# A minibinder at the surface of an epimerase

The target is an epimerase from Alicyclobacillaceae, possibly a single domain of the enzyme. Its binding site is built from helices and loops and is largely nonpolar, with several polar and charged residues.

Target sequence: MDMCIFGGSGLIGQSLAAAVEKSGHHAWVMSRNSGPVEYGTVHTYSLGTLRKDIEALPVTGPYAIVNLAGESISGGRWTQNRRRSIRQSRIELTRALSGAIASLDRMPEVFVSGSAVGYYGSSETATFVEDSAPGTGFLPEVTMGWEQAAENAAKQTRVVLLRTGVVLSLHGGALPPMVTPYRLFAGGRVGSGRQWVSWIHIADVVGIIQFCIANRQISGPVNVTAPNPVRMDEFGRLIGAVLHRPHWFPVPALMMRLLFGSMSEIILEGQRVLPEVVQHSGYEFQFQDPQVALADLLRGV

Starting minibinder, 82 residues: MLPLAAFIAFFAFGLFLLYSGDGDDEEEAEEVYDLAYDAYDRYAPPRFRRLFERELRRLAEEDPNGPLARFYRLLLRRRRRR

Computed backbone of the complex, before any changes:
């Protein structure tokens, strides 16, 4: 299926665009001002002209709109301005997209919009599935607003909300900074190490997006996580095992809180999130075992 | 081990900023890297320094435009000023 991808120049977006082109379809990478991309065809858009920008695409068959756009939540400390920017970069575009979808001459088959496992808040003891209640705090508030903005399109088209976990890729995201200390013999436990990591291999992020698009019975929230979450300490030990590097330098939680402020929550806390919707729908994971996933990604490192 | 943990925390945060952020985070990453160097210079034992710096140089040469190469260049600059 052809795809119109907002945030298509990013980590997930480029992997998705590559998969769409490999399947013989067009990937239109929607951008305000990004340069050329490796996969897909770049088309410029503005928030005020989204309907016209989407309708200008040379779509000849069924298509999907995929919204992966958003400012990185890990770029710097969470000042008041930073928090506002993170919220606005996701909600403003998503709300404009939902509004534009309401007036399209040619309706997409599905609107797939980003969210995050932060929706559930943090817990060392709870297990979350798609019908679980949201948590409280900054990240749940951002994701609830983000999801609500996308749901405004539900009367016009099928809406899928991607509650994505910790995406594993060497080309961006959380994995490179987690791996690098191990390469330098400086890996170790961060905080208590009991925080959950609901990880997912980048290949399965792309696979789940394509699966949700192809399966019309899937709508609403979808956890984009592997079915085997692990504790951070175990995750670090697996990195060390794959790289043949020690796991020996503990970093106390208090030190992380003093250095990173409230942003330390991303590092020191987590949630155990299971992919109930896609499992019950018959999705076949390429990478279920975290050691196998890490070995695949870190081959040659 | 606890004093070396300060270096690791600062260094890891600088890496995180450079891998996860955009160009606006480069100033903060430089500041964090300076703190990492200060902790490293004060607390890192000689055996760790030799091992860490050998690997750092190798990884910096593999990716000269990456975050590790940036830290390696900072380390070399700070040593020339002594």
């Amino acid at each position: 299926m052809d795809m119109c991808i907002f945030g298509g120049s990013g980590l997930i977006g480029q992997s998705l665009a590559a998969a769409v082109e490999k399947s013989g379809h067009h990937a239109w990478v929607m951008s305000r001002n990004s340069g050329p991309v490796e996969y897909g065809t770049v088309h410029t858009y503005s928030l005020g002209t989204l309907r016209k920008d989407i309708e200008a695409l040379p779509v000849t068959g069924p298509y999907a709109i995929v919204n992966l756009a958003g400012e990185s939540i890990s770029g710097g400390r969470w000042t008041q301005n930073r928090r506002r920017s993170i919220r606005q970069s996701r909600i403003e575009l998503t709300r404009a997209l939902s509004g534009a979808i309401a007036s399209l001459d040619r309706m997409p088959e599905v609107f797939v919009s980003g969210s995050a496992v932060g929706y559930y808040g943090s817990s060392e003891t709870a297990t979350f599935v798609e019908d679980s209640a949201p948590g409280t705090g900054f990240l749940p508030e951002v994701t609830m607003g983000w999801e609500q903005a996308a749901e405004n399109a539900a009367k016009q088209t099928r809406v899928v909300l991607l509650r994505t976990g910790v995406v594993l890729s060497l080309h961006g995201g959380a994995l490179p900074p987690m791996v690098t200390p191990y390469r330098l013999f400086a890996g170790g436990r961060v905080g208590s190490g009991r925080q959950w990591v609901s990880w997912i291999h980048i290949a399965d992020v792309v696979g789940i997006i394509q699966f949700c698009i192809a399966n019309r019975q899937i709508s609403g929230p979808v956890n984009v996580t592997a079915p085997n979450p692990v504790r951070m300490d175990e995750f670090g030990r697996l990195i060390g095992a794959v790289l043949h590097r020690p796991h020996w330098f503990p970093v106390p939680a208090l030190m992380m809180r003093l250095l990173f402020g409230s942003m330390s929550e991303i590092i020191l806390e987590g949630q155990r999130v299971l992919p109930e919707v896609v499992q019950h729908s018959g999705y076949e994971f390429q990478f279920q075992d975290p050691q196998v996933a890490l070995a695949d990604l870190l081959r040659g490192v | 081990m606890l004093p070396l943990a300060a270096f690791i925390a600062f260094f890891a945060f600088g890496l995180f900023l450079l891998y996860s952020g955009d160009g606006d985070d480069e100033e903060e990453a430089e500041e964090v890297y300076d703190l990492a160097y200060d902790a490293y210079d004060r607390y890192a034992p000689p055996r760790f320094r030799r091992l860490f710096e050998r690997e750092l140089r190798r990884l910096a040469e593999e990716d000269p435009n990456g975050p590790l190469a940036r830290f390696y260049r900072l380390l070399l600059r700070r040593r020339r000023r002594r």

The binder's helix 1 runs from target F249, P252 and M255 to target P177 and S74. Its helix 3 covers target R183, L184 and F185, and its helix 4 reaches target T180.

All structures here are model-generated, and the effects on binding are predicted from them rather than measured. Each step makes one or more replacements in the template, meaning the best design so far.

## Helix 1 and F48 of the binder

Step 1. Where A6I and A12Q are made, this binder's predicted affinity climbs. Both lie in helix 1. Binder I6 rests on target M255 as the alanine does, but offers more nonpolar surface. Binder A12 has no steady partner, whereas the longer Q12 reaches target P181. Either replacement may fill spare room, and their contributions cannot be separated. Both enter the template.

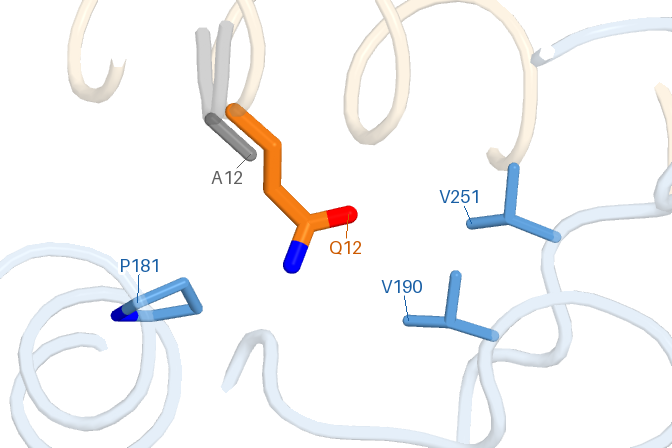
A12Q beside target P181, V190 and V251, with the old side chain gray, the new one orange and target residues blue. Here and below, any dashes link polar atoms that lie close in one sampled model; a bond that most other predictions lack is treated as absent in the text.

Step 2. I6F with F48L is a large predicted loss for binding. In the template, I6 meets target M255, and F48, in helix 3, lies against target A186 and F249. The variant cannot be placed reliably on the target, so its contacts are unknown. A ring may be too bulky at position 6, or leucine too small at 48. Neither is kept.

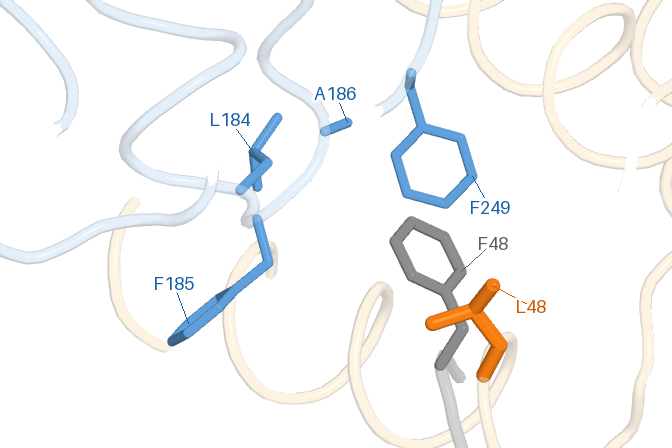
F48L with target L184, F185, A186 and F249.

Step 3. Set against the template, the combination of L2A, A9F and F48L is computed to be far worse. Beforehand, binder L2 and A9, in helix 1, touch target P252 and M255 respectively, while binder F48 covers target A186 and F249. Afterward, no dependable binding arrangement emerges. Crowding at position 9 is plausible, as is lost packing at 2 or 48. The template stands.

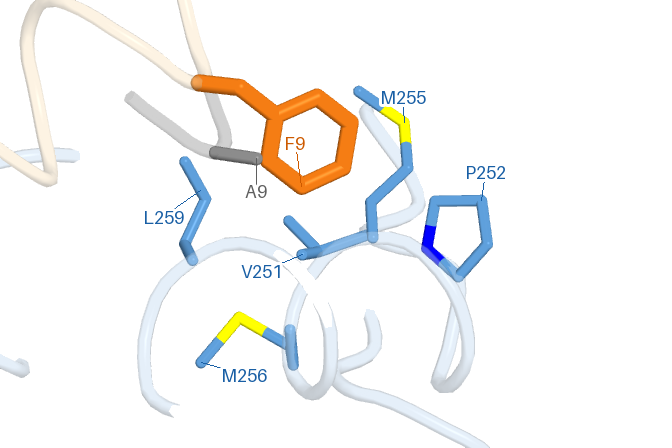
A9F with target V251, P252, M255, M256 and L259.

Step 4. Per the model, A9I with F13A probably lowers affinity for the target sharply. The pair enlarges the small side chain facing target M255 and removes a helix 1 ring that, in the starting design, meets target F260 and M263. The binder's placement is again uncertain. Alanine would cover little of that nonpolar patch, although the branched isoleucine may also fit poorly. Both are dropped.

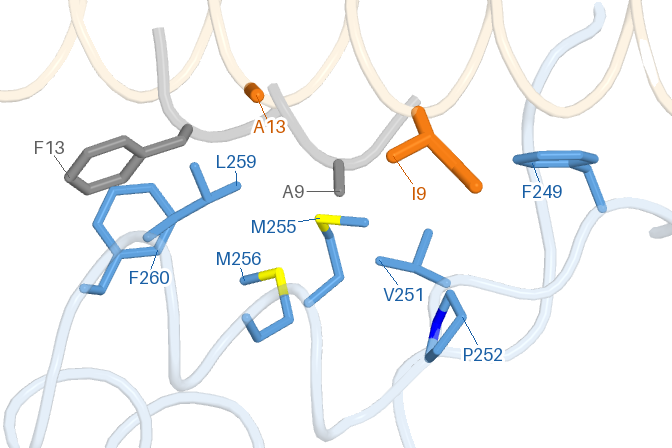
A9I and F13A with target residues including M255, M256, L259 and F260.

## Helix 3 at target R183

Step 5. Where L59K is made, predicted affinity falls. Binder L59 lies against target R183 and L184, whereas lysine gives up that packing and brings a positive charge close to the arginine. Binder F13 and F16 also shift their contacts. Repulsion and lost nonpolar contact are the likely costs, and the template retains leucine.

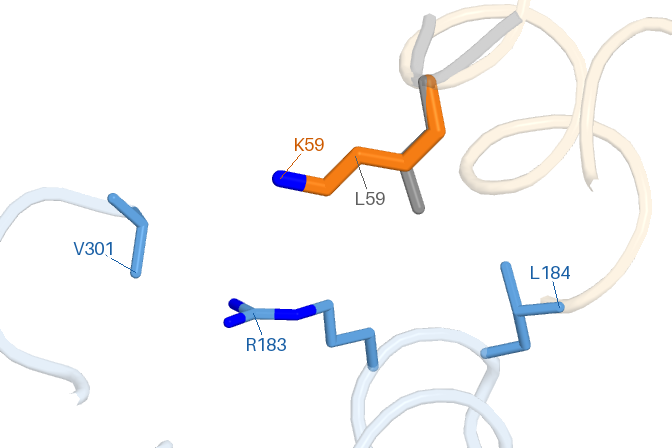
L59K with target R183, L184 and V301.

## Along helix 1, from target P250 to S72

Step 6. Together, A5V, A9I and Q12L are a predicted loss for binding. In the template, A5 only grazes the target, A9 meets target M255 and Q12 meets target P181. The latter two contacts persist, and all three new side chains lean on target F249. Binder I8 gains target W248 but loses target V251, while binder L4 and I6 part from target F249 and M255 respectively. The added nonpolar bulk seems to reseat the helix at the expense of existing contacts. None is carried forward.

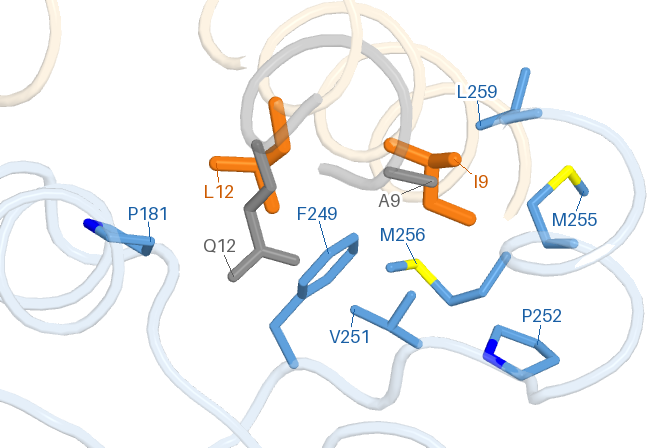
A9I and Q12L with target residues including P181, F249, V251 and M255.

Step 7. Compared with the template, A5S comes out better in the prediction. Binder A5 only brushes target P250, V251, P252 and M255. Serine forms a hydrogen bond to the backbone of target P250 and settles against target M255. Its hydroxyl can donate to a backbone carbonyl while adding very little bulk, which probably explains the gain. S5 joins the template.

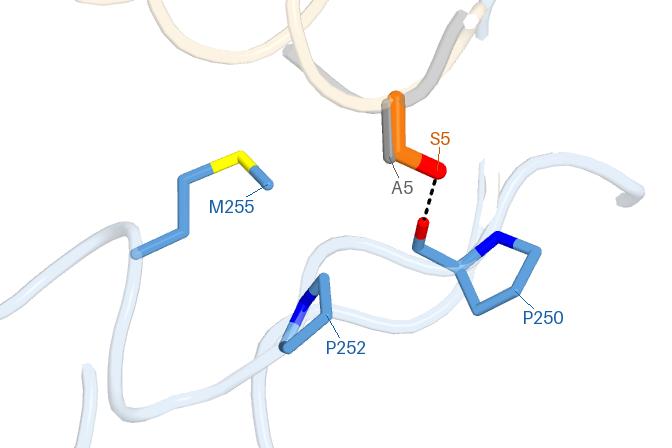
A5S with target P250, P252 and M255.

Step 8. Per the model, M1S, F10L and S20L together probably boost affinity for the target. Binder position 1 has no steady contact before or after, and position 10 loses its hold on target L259. Binder S20 scarcely reaches target S74 and G75, but L20 nestles against target S74, G173 and A174 and makes a backbone hydrogen bond to target S72.

Elsewhere, binder L15 gains target P181, and binder D25 hydrogen-bonds to the backbone of target G76. Better anchoring of this end of helix 1 is a reasonable inference, though S20L is not tested alone. All three are adopted.

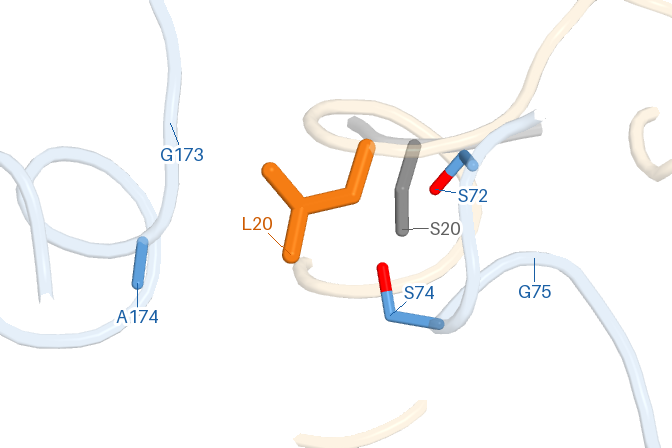
S20L with target S72, S74, G75, G173 and A174.

## Helices 3 and 4 around target L184

Step 9. E55S is predicted to be binding-neutral. Binder E55, in helix 3, lies across target L184 and F185 and forms a salt bridge with target R245. Serine keeps only the contact with target L184, which binder L56 now also meets. The bridge may be worth little overall, as is common for ion pairs that compete with water. The template keeps E55.

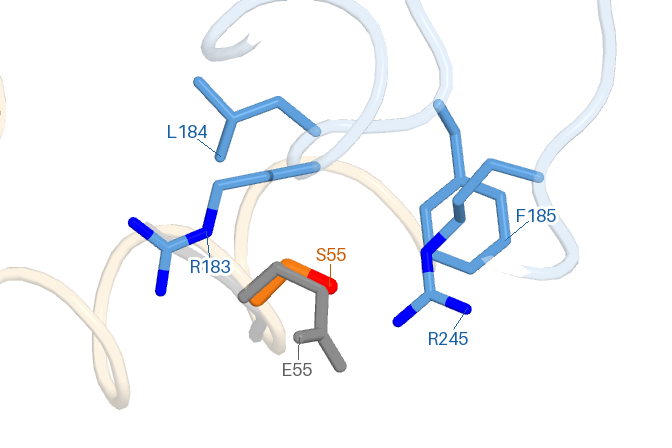
E55S with target R183, L184, F185 and R245.

Step 10. Where L68V is made, modelled affinity climbs. Binder L68, in helix 4, presses on target T180, which the shorter valine hardly reaches. Binder L56 gains contact with target L184, and binder L2 loses target P252. These changes do not clearly explain the improvement. V68 enters the template.

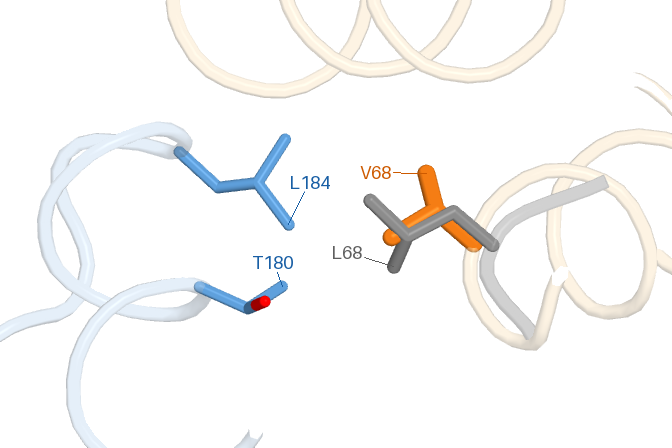
L68V with target T180 and L184.

## Helix 1 at target F249 and L259

Step 11. Relative to the template, I8A is computed to be about equivalent. Binder I8 touches target A186, F249 and V251, and of these alanine retains only F249. Binder F48 meanwhile picks up target F185, perhaps compensating. The full bulk of isoleucine appears dispensable, but I8 stays.

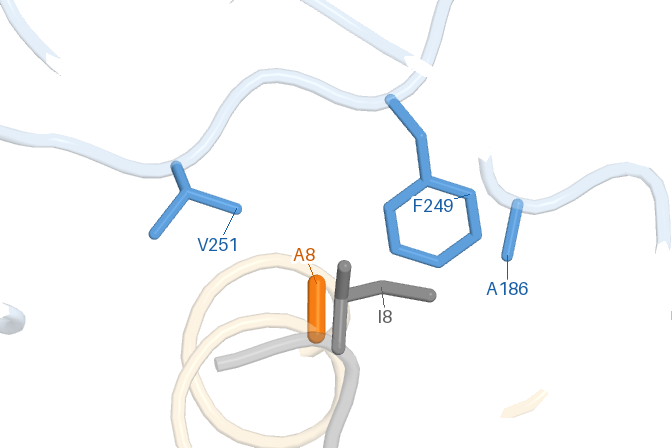
I8A with target A186, F249 and V251.

Step 12. Per the model, I8M with L10V probably lowers affinity by a wide margin. Binder M8 keeps target A186 and F249 but loses target V251. Binder L10 rests on target L259 in the current template, and valine only skims it. The hydrogen bonds from binder S5 and D25 to the target backbone vanish, as does a close approach of like charges between binder D22 and target E71.

Since I8A gives up target V251 without evident cost, that loss alone is an unlikely cause. The longer methionine, or valine's poor fit to helical geometry, may disturb the seating of helix 1. The template is unchanged.

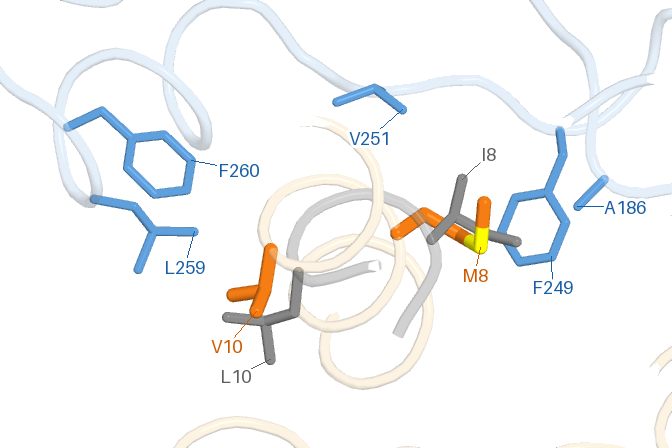
I8M and L10V with target A186, F249, V251, L259 and F260.

## The binder's loop after helix 1, and helix 4

Step 13. D24E, L74F and L76E together are a large predicted loss for binding. Binder position 24 lies in a loop and positions 74 and 76 in helix 4, and none has a steady target contact before or after. Direct contacts therefore offer no explanation. The neighboring binder D25 does lose its hydrogen bond to target G76, suggesting an indirect effect on the loop or the fold. All three are discarded.

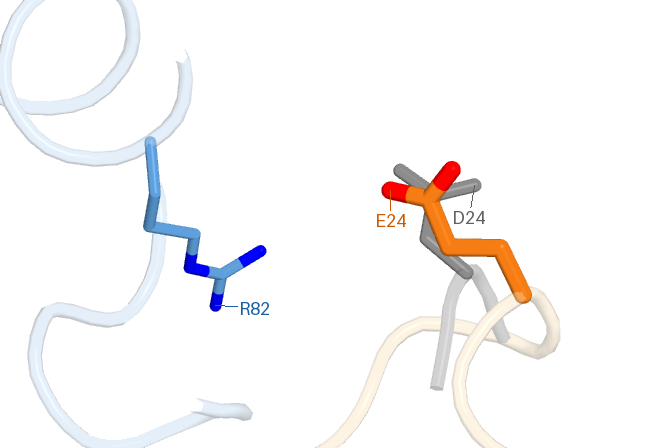
D24E with target R82.

## The target-facing side of helix 3

Step 14. Where E55S is made again, now alongside V68, predicted affinity is preserved. Serine forfeits the salt bridge to target R245 but this time touches both target L184 and F185, as glutamate does. This supports the inference that the bridge adds little. E55 remains in the template.

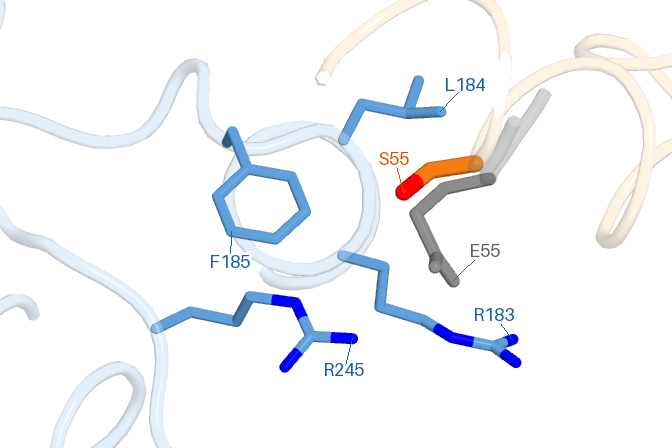
E55S beside target R183, L184, F185 and R245.

Step 15. F48L with E62F is a large computed loss for binding. Binder L48 retains target F249 but no longer reaches target A186. Binder E62 forms a salt bridge with target R183, whereas F62 finds no steady partner. In helix 1, Y19 loses its hydrogen bond to target T180, and target P177 trades binder L20 for L15. Reduced packing and the missing charge pair could both contribute. Neither replacement is kept.

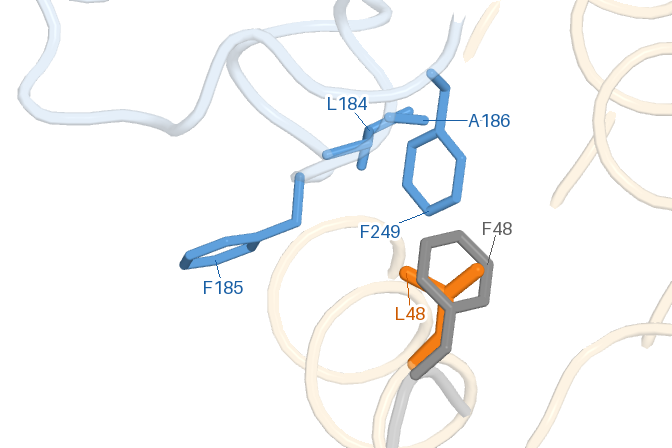
F48L beside target L184, F185, A186 and F249.

## The whole interface

The best design is the template established in step 10. It carries M1S, A5S, A6I, F10L, A12Q, S20L and L68V, has a confidently modelled interface, and is predicted to bind far better than the starting design.

Final sequence: SLPLSIFIALFQFGLFLLYLGDGDDEEEAEEVYDLAYDAYDRYAPPRFRRLFERELRRLAEEDPNGPVARFYRLLLRRRRRR

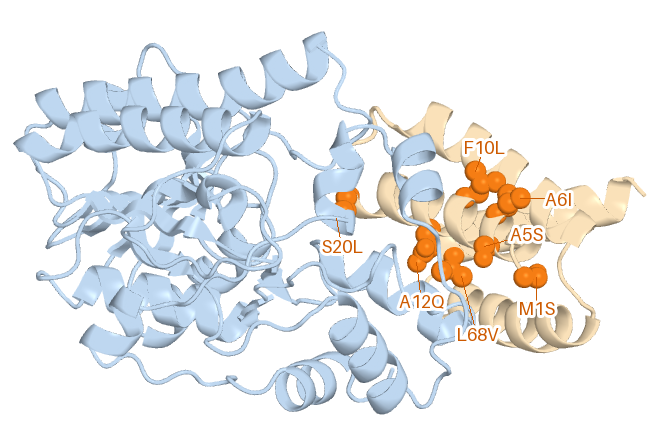
The final complex, with the target pale blue, the binder pale orange and side chains that differ from the start as orange spheres.

The predictions favor a largely nonpolar helix 1, with binder I6 and A9 on target M255, binder F13 and F16 around target F260, and binder L20 against the target's S74 loop. Polar groups suit particular spots: serine at 5 for the backbone of target P250, glutamine at 12 beside target P181, and D25, in helix 2, for the backbone of target G76. Of these, only the serine is tested alone.

On helix 3, the favored design places aromatic F48 against target A186 and F249, nonpolar F52, L56 and L59 around target L184, and acidic E62 opposite target R183. Valine is preferred to leucine at binder position 68, while positions 8 and 55 each tolerate a smaller side chain.

The predictions argue against lysine at binder position 59, next to the target's arginine. With less certainty, because these replacements come only in combinations, they also disfavor enlarging binder A9, shrinking binder F13 or F48, and changes that disturb the hydrogen bonds to the target's backbone.